The target is the ribosomal processing cysteine protease Prp from Erysipelotrichaceae.

Target sequence: MIHIAVNESNHRIVDLEIKGHAGSDVYGHDLVCAVVSGIGTGLCNALDELCGVKDIVVEEGHISIHIQHPSERTELILRTGLIQLQTAMEANRKFIIIKISEV

Starting nanobody, numbered sequentially along the chain: QVQLQESGGGLVQPGGSLRLSCAASGFTFSDYNMRWYRQAPGEEREFVAFISDDGSQTNYADSVKGRFTISRDNGKNTLYLQMNSLKPEDTAVYFCVAQPRFSRPSWGQGTQVTVSS

Modelled complex:
């Protein structure tokens, strides 16, 4: 199960976290993990290169993004990434959970 | 091939200081932005600090701002982390990373920092 947690503050995303993976023990989970990982790492690189976001962790089974200074630019990029993750979830509901919270 | 070796960890009392080093080889060190990460037992890895390839830009996690200083010496192919005013919550294994883009990071073995009385 892949868990995606999004925290918002003042209508802007301030944290996005992707945890877990489909595991090596279930056929077909590798494809879902590949989709989510591709969206997640691409989002990290876009935030880093276009917005100077540096508080980023990428490791096996865990992606974490913290936005120190939310802006219109970071929000647009993050919201695009969230829409892509939601698209993947709608196609793979058994494997992906997205929770959005106000902080 | 990127090779990174962290050192300088140890046991220190709260309020103390340590200086971590990361010796780099197998690549042109001055072309790479560098980061420090840490991982406490039972916790996920977290970002600590960033420095650009020429050293002109730095960024810190909020939890370490004002206490930690990242620096580099491109002539010695070495990255540094000066850690002052250490607290028990800074106890972790510290890792340096050379990564021009997020994809599959190459992690070193890390160096243990323990802050306790």
């Amino acid at each position: 199960m892949i868990h995606i947690a999004v925290n918002e503050s003042n209508h802007r995303i301030v944290d996005l976290e992707i945890k877990g993976h489909a595991g090596s023990d279930v056929y077909g989970h590798d494809l879902v993990c590949a989709v989510v990982s591709g969206i997640g790492t691409g989002l990290c690189n876009a935030l880093d290169e276009l917005c100077g976001v540096k508080d980023i962790v990428v490791e096996e089974g865990h992606i974490s993004i913290h936005i120190q200074h939310p802006s219109e630019r970071t929000e647009l990029i993050l919201r695009t990434g969230l829409i892509q993750l939601q698209t993947a979830m709608e196609a793979n509901r058994k494997f992906i959970i997205i929770k959005i919270s106000e902080v | 091939q990127v090779q990174l070796q962290e050192s300088g960890g140890g046991l220190v009392q709260p309020g103390g200081s340590l200086r971590l080093s990361c010796a780099a080889s197998g690549f042109t060190f001055s072309d790479y932005n560098m980061r420090w990460y840490r991982q406490a037992p039972g916790e996920e890895r977290e970002f600590v600090a960033f420095i650009s390839d020429d050293g002109s830009q730095t960024n810190y996690a909020d939890s370490v701002k004002g206490r930690f200083t990242i620096s580099r010496d491109n002539g010695k192919n070495t990255l540094y982390l000066q850690m002052n005013s250490l607290k028990p919550e800074d106890t972790a294994v510290y890792f340096c990373v050379a990564q021009p883009r997020f994809s599959r990071p190459s992690w070193g073995q890390g160096t243990q920092v323990t802050v306790s009385s």

All structures and binding outcomes here are computed predictions, with no experimental measurements behind them.

## Design 1

The first baseline is the starting nanobody. Its R35 forms a salt bridge with target D48, its F102 nestles against target C44, N45, D48, I56 and V58, and its S103 grazes V58. Is R35Y+F102V+S103W predicted to outperform it?

Result: No, it underperforms badly, and no reliable complex emerges. Losing both a charge pair and a large ring may be responsible.

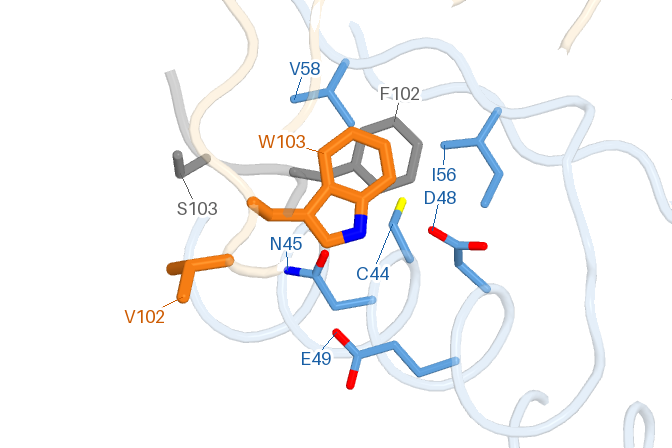
F102V+S103W overlaid on the baseline pose near target C44, D48 and V58, with old side chains gray, new ones orange and target residues blue. Here and below, any dashes link polar atoms that lie close in one sampled model; the discussion ignores those that don't recur across predictions.

## Design 2

In CDR3, R101 touches target N45 and pairs with E49, beside the well-packed F102, while P105 brushes target V58. Does R101S+F102I+P105I bind better or worse?

Result: Predicted binding drops sharply, with no dependable pose. Serine lacks arginine's charge, and branched isoleucine probably substitutes poorly for a flat ring.

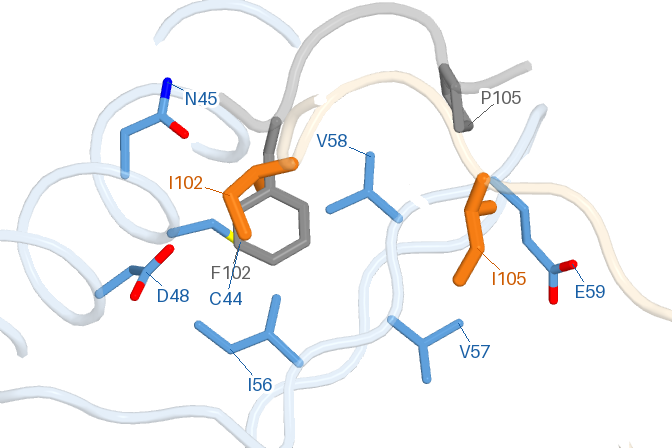
F102I+P105I near target N45, I56 and V58.

## Design 3

In CDR2, F50 and N59 lie against target K54, and N59 hydrogen-bonds to target Q68. In CDR3, S103 grazes target V58 and R104 has no steady partner. Might F50Y+N59Q+S103N+R104K bind more poorly?

Result: No, it should bind better, and it becomes the baseline. Y50 and Q59 stay against K54, and N103 still grazes V58. Q59 now hydrogen-bonds to the backbone of target G52 and K54, K104 pairs with target E60, and binder W107 meets target E59. Glutamine's reach and the new salt bridge plausibly help, though neither is tested alone.

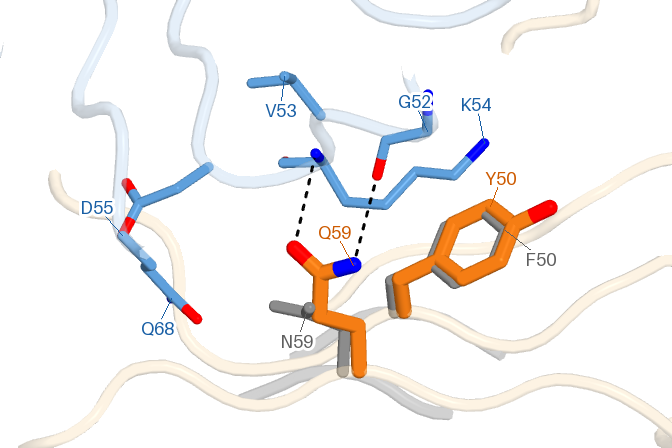
N59Q+F50Y near target G52, K54 and Q68.

## Design 4

Binder R35 and F102 both contact target D48, while binder N103 skims target V58. Would R35I+F102L+N103H bind better or worse than the baseline?

Result: Far worse in the prediction, and the pose shifts. I35, L102 and H103 only graze target K54, N45 and V58, respectively. Binder D62 gains target Q68, but framework contacts with target H62 and E59 are lost. Leucine apparently cannot reproduce the ring's packing here.

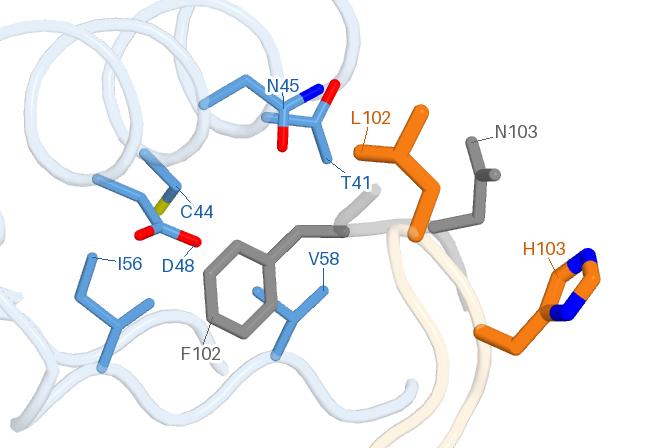
F102L+N103H near target N45, D48 and V58.

## Design 5

Binder R35, R101 and K104 pair with target D48, E49 and E60, and binder Y50 rests on target K54. Does R35S+Y50V+R101K+K104L reduce predicted binding?

Result: Yes, greatly, leaving no trustworthy pose. Removing two positive charges that face acidic residues is a likely cause.

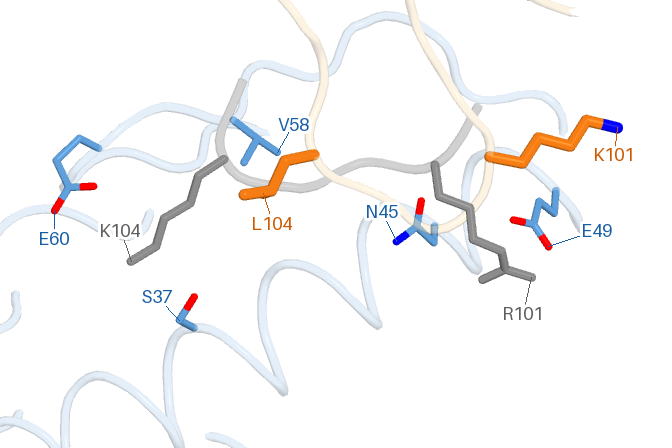
R101K+K104L overlaid on the baseline pose near target E49 and E60.

## Design 6

Binder Y50 touches target K54, N103 skims target V58, K104 pairs with target E60, and Q99 has no regular partner. Is Y50F+Q99R+N103S+K104D expected to beat the baseline?

Result: No, it falls far short, without a reliable pose. F50 and S103 merely restore starting residues, so suspicion falls on bulky R99 and on D104, which could repel target E60.

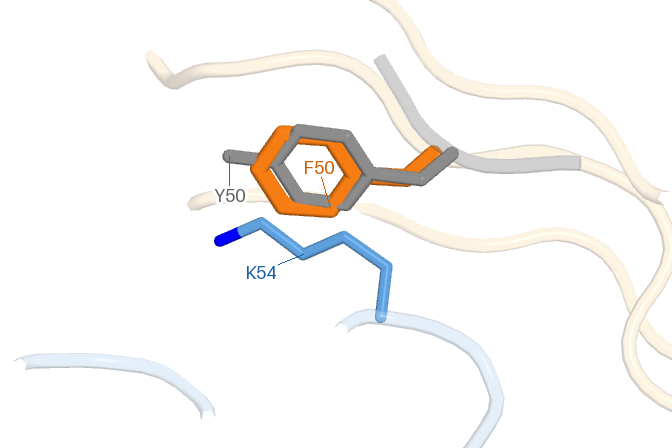
Y50F beside target K54.

## Design 7

Binder Y50 and Q59 meet target K54, while binder F102 and P105 both contact target V58. Is Y50L+Q59E+F102I+P105L a better or worse candidate?

Result: Much worse; the prediction finds no convincing complex. Two aromatic rings disappear, and glutamate probably cannot donate glutamine's hydrogen bonds to the target backbone.

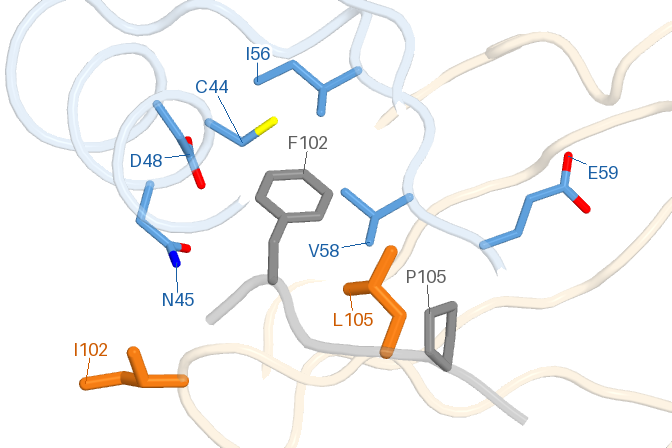
F102I+P105L overlaid on the baseline pose near target I56 and V58.

## Design 8

Binder R35 pairs with target D48, Y50 leans on target K54, and F102 and P105 flank target V58. Might R35K+Y50N+F102Y+P105E weaken binding?

Result: Yes, much poorer binding is expected, with no settled pose. E105 may bring unwelcome negative charge near target E59 and E60, though any of the changes could contribute.

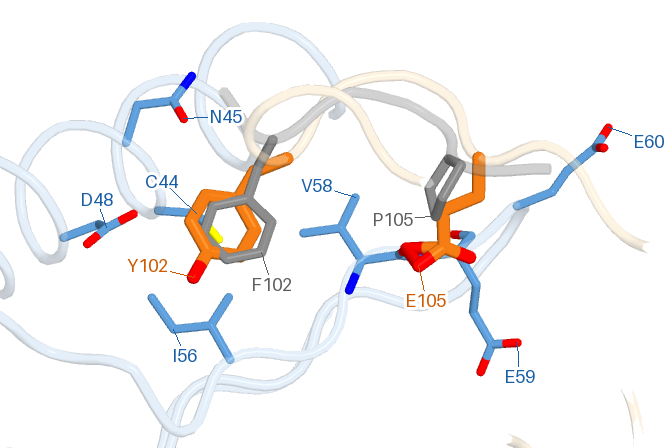
F102Y+P105E near target D48, V58, E59 and E60.

## Design 9

Binder Y50 and Q59 contact target K54, F102 lies between a target helix and strand, and N103 brushes target V58. Would Y50D+Q59H+F102S+N103D bind better or worse?

Result: Far worse is predicted, and the pose is unresolved. Small, polar serine likely leaves the hydrophobic surface of target I56 and V58 uncovered.

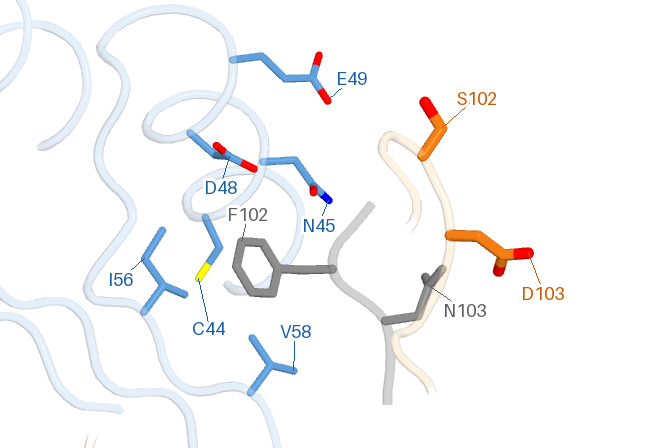
F102S+N103D overlaid on the baseline pose near target D48, I56 and V58.

## Design 10

Binder R101 and K104 pair with target E49 and E60, while F102 and P105 sit against target V58. Does R101K+F102K+K104Y+P105W reduce binding?

Result: Yes, steeply, and the modelled pose moves. Y104 and W105 spread along target residues I56 to E60, with W105 forming a backbone hydrogen bond to V58. However, K101 and K102 find no steady partners, and binder R35 loses target D48. Extra strand contact apparently cannot replace the grip on the helix.

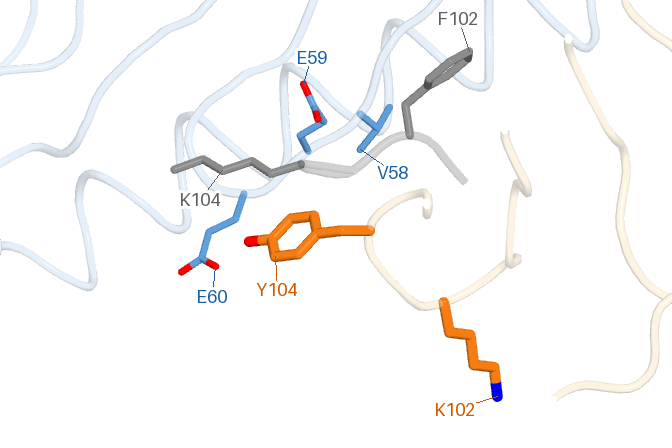
F102K+K104Y near target V58, E59 and E60, with the old binder overlaid on the new pose.

## Design 11

Binder Y50 touches target K54, F102 covers the patch around target C44 and I56, and K104 pairs with target E60. Does the conservative Y50F+F102Y+K104R outperform the baseline?

Result: No, it is predicted to do far worse. F50 still touches K54, and Y102 keeps the ring's contacts while adding a hydrogen bond to target D48. R104 only grazes E60. The lost salt bridge or the cost of burying a hydroxyl may matter, but the contacts do not fully explain so large a drop.

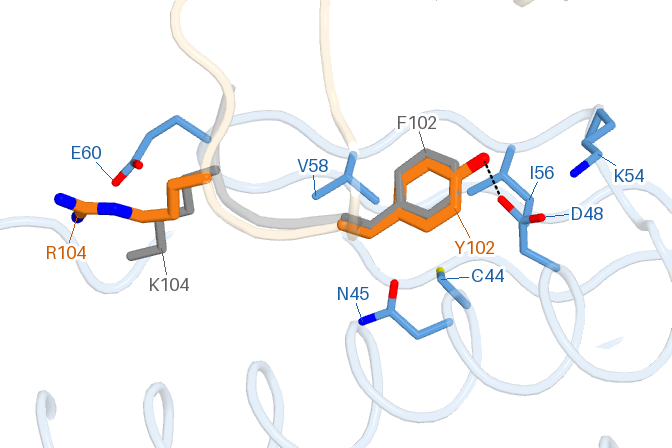
F102Y+K104R near target D48, V58 and E60.

## Design 12

Binder Y50 contacts target K54, R101 and F102 engage the target helix around N45, and N103 skims target V58. Does Y50P+R101Y+F102W+N103I bind better or worse?

Result: Predicted binding falls heavily, with no credible pose. Tyrosine cannot form the salt bridge with target E49, tryptophan may be too large, and proline may distort the nanobody.

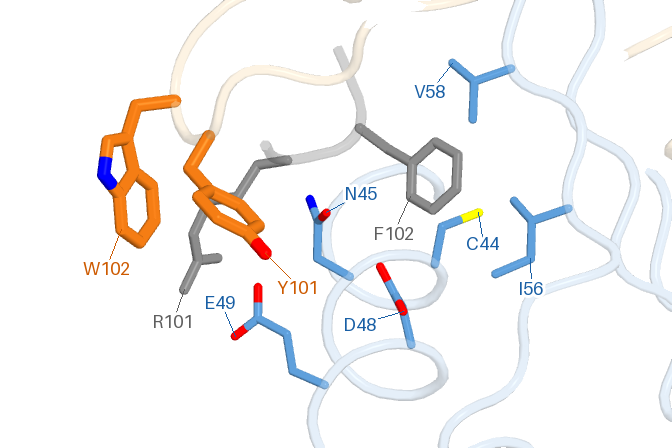
F102W+R101Y overlaid on the baseline pose near target N45, E49 and I56.

## Design 13

Binder P100 has no steady partner, N103 grazes target V58, and P105 presses against it. Might P100D+N103R+P105A bind more poorly?

Result: No, it should bind far better, and it becomes the baseline. D100 has no steady contact and R103 still only grazes V58, but A105 forms a backbone-to-backbone hydrogen bond with V58. Unlike proline, alanine has a backbone NH to donate, which may help, although all three changes arrive together. Binder Y37 switches its hydrogen bond from target I56 to D55, binder D62 gains target Q68, and binder R35 gives up its salt bridge with target D48.

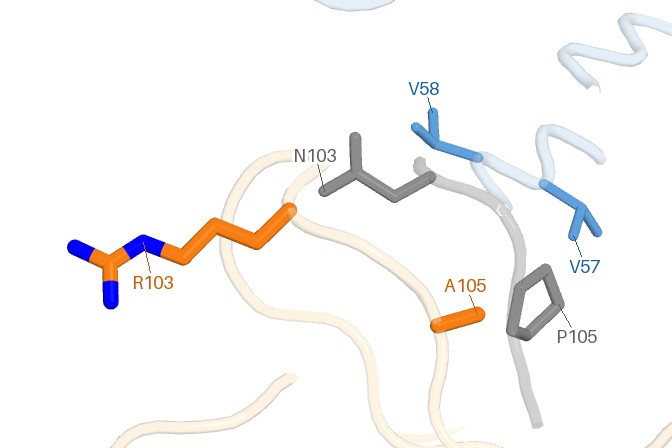
P105A+N103R near target V57 and V58, with the old binder overlaid on the new pose.

## Design 14

Binder Y50 rests on target K54, R101 pairs with target E49, and R103 brushes target V58. Would Y50H+R101V+R103K bind better or worse?

Result: Far worse, by prediction. H50 keeps its contact and K103 gains a salt bridge with target D48, but V101 only grazes target N45. The new charge pair apparently does not compensate for losing the one with E49.

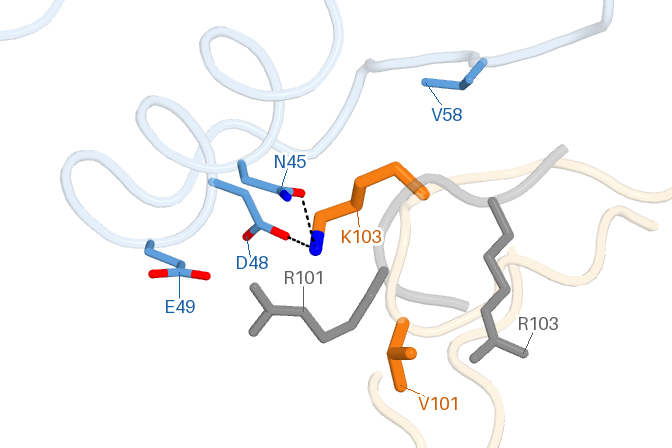
R101V+R103K near target N45, D48 and E49.

## Design 15

Binder R35 now hydrogen-bonds to the backbone of target K54, which binder Q57 grazes. F102 retains its packing, and R103 skims target V58. Does R35E+Q57E+F102Q+R103W reduce binding?

Result: Yes, predicted binding collapses, with no reliable pose. Polar glutamine likely suits the ring's site poorly, and E35 may repel target D48.

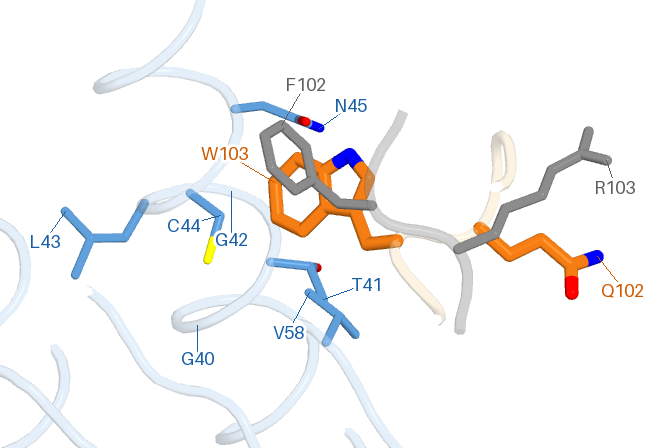
R103W+F102Q overlaid on the baseline pose near target C44, N45 and V58.

## Design 16

Binder Y50 and Q57 meet target K54 firmly and lightly, respectively, as F102 and R103 do target V58. Is Y50A+Q57L+F102V+R103K predicted to outperform the baseline?

Result: No, it trails by a wide margin and yields no dependable complex. Shrinking both aromatic side chains probably removes too much packing.

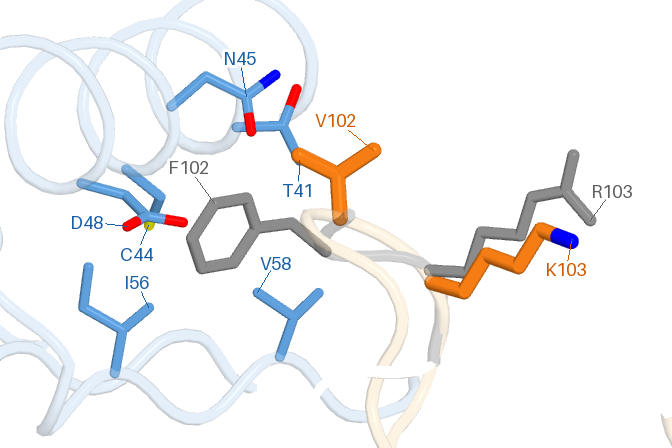
F102V+R103K near target C44, I56 and V58.

## What the target wants

Design 13 is the best overall, predicted to bind far better than the start through a confidently modelled interface. It carries F50Y+N59Q+P100D+S103R+R104K+P105A.

Final sequence: QVQLQESGGGLVQPGGSLRLSCAASGFTFSDYNMRWYRQAPGEEREFVAYISDDGSQTQYADSVKGRFTISRDNGKNTLYLQMNSLKPEDTAVYFCVAQDRFRKASWGQGTQVTVSS

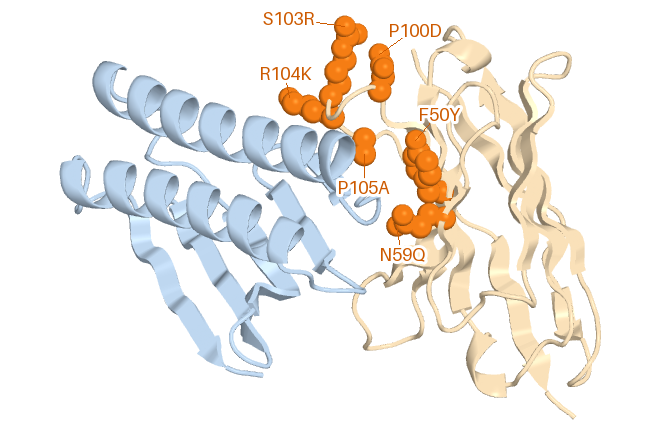
The final complex, with the target pale blue, the binder pale orange and changed side chains as orange spheres.

The predictions favor phenylalanine at binder position 102, against target C44, N45, D48, I56 and V58. Every design replacing it fares much worse, although it never changes alone. They also favor positive side chains facing the target's acids: R101 at E49, K104 at E60 and framework R45 at E59.

Along the target strand, the favored design uses A105 and Q99 for hydrogen bonds to the backbone. Around target K54, it places aromatic F47 and Y50, with Q59 and R35 bonding to the target backbone. Framework Y37, Y60, D62 and W107 complete the interface.

The predictions argue against smaller, larger or more polar residues at binder position 102, against replacing R101, and against acidic residues at 104 or 105. Because changes always come in groups, these preferences remain inferences.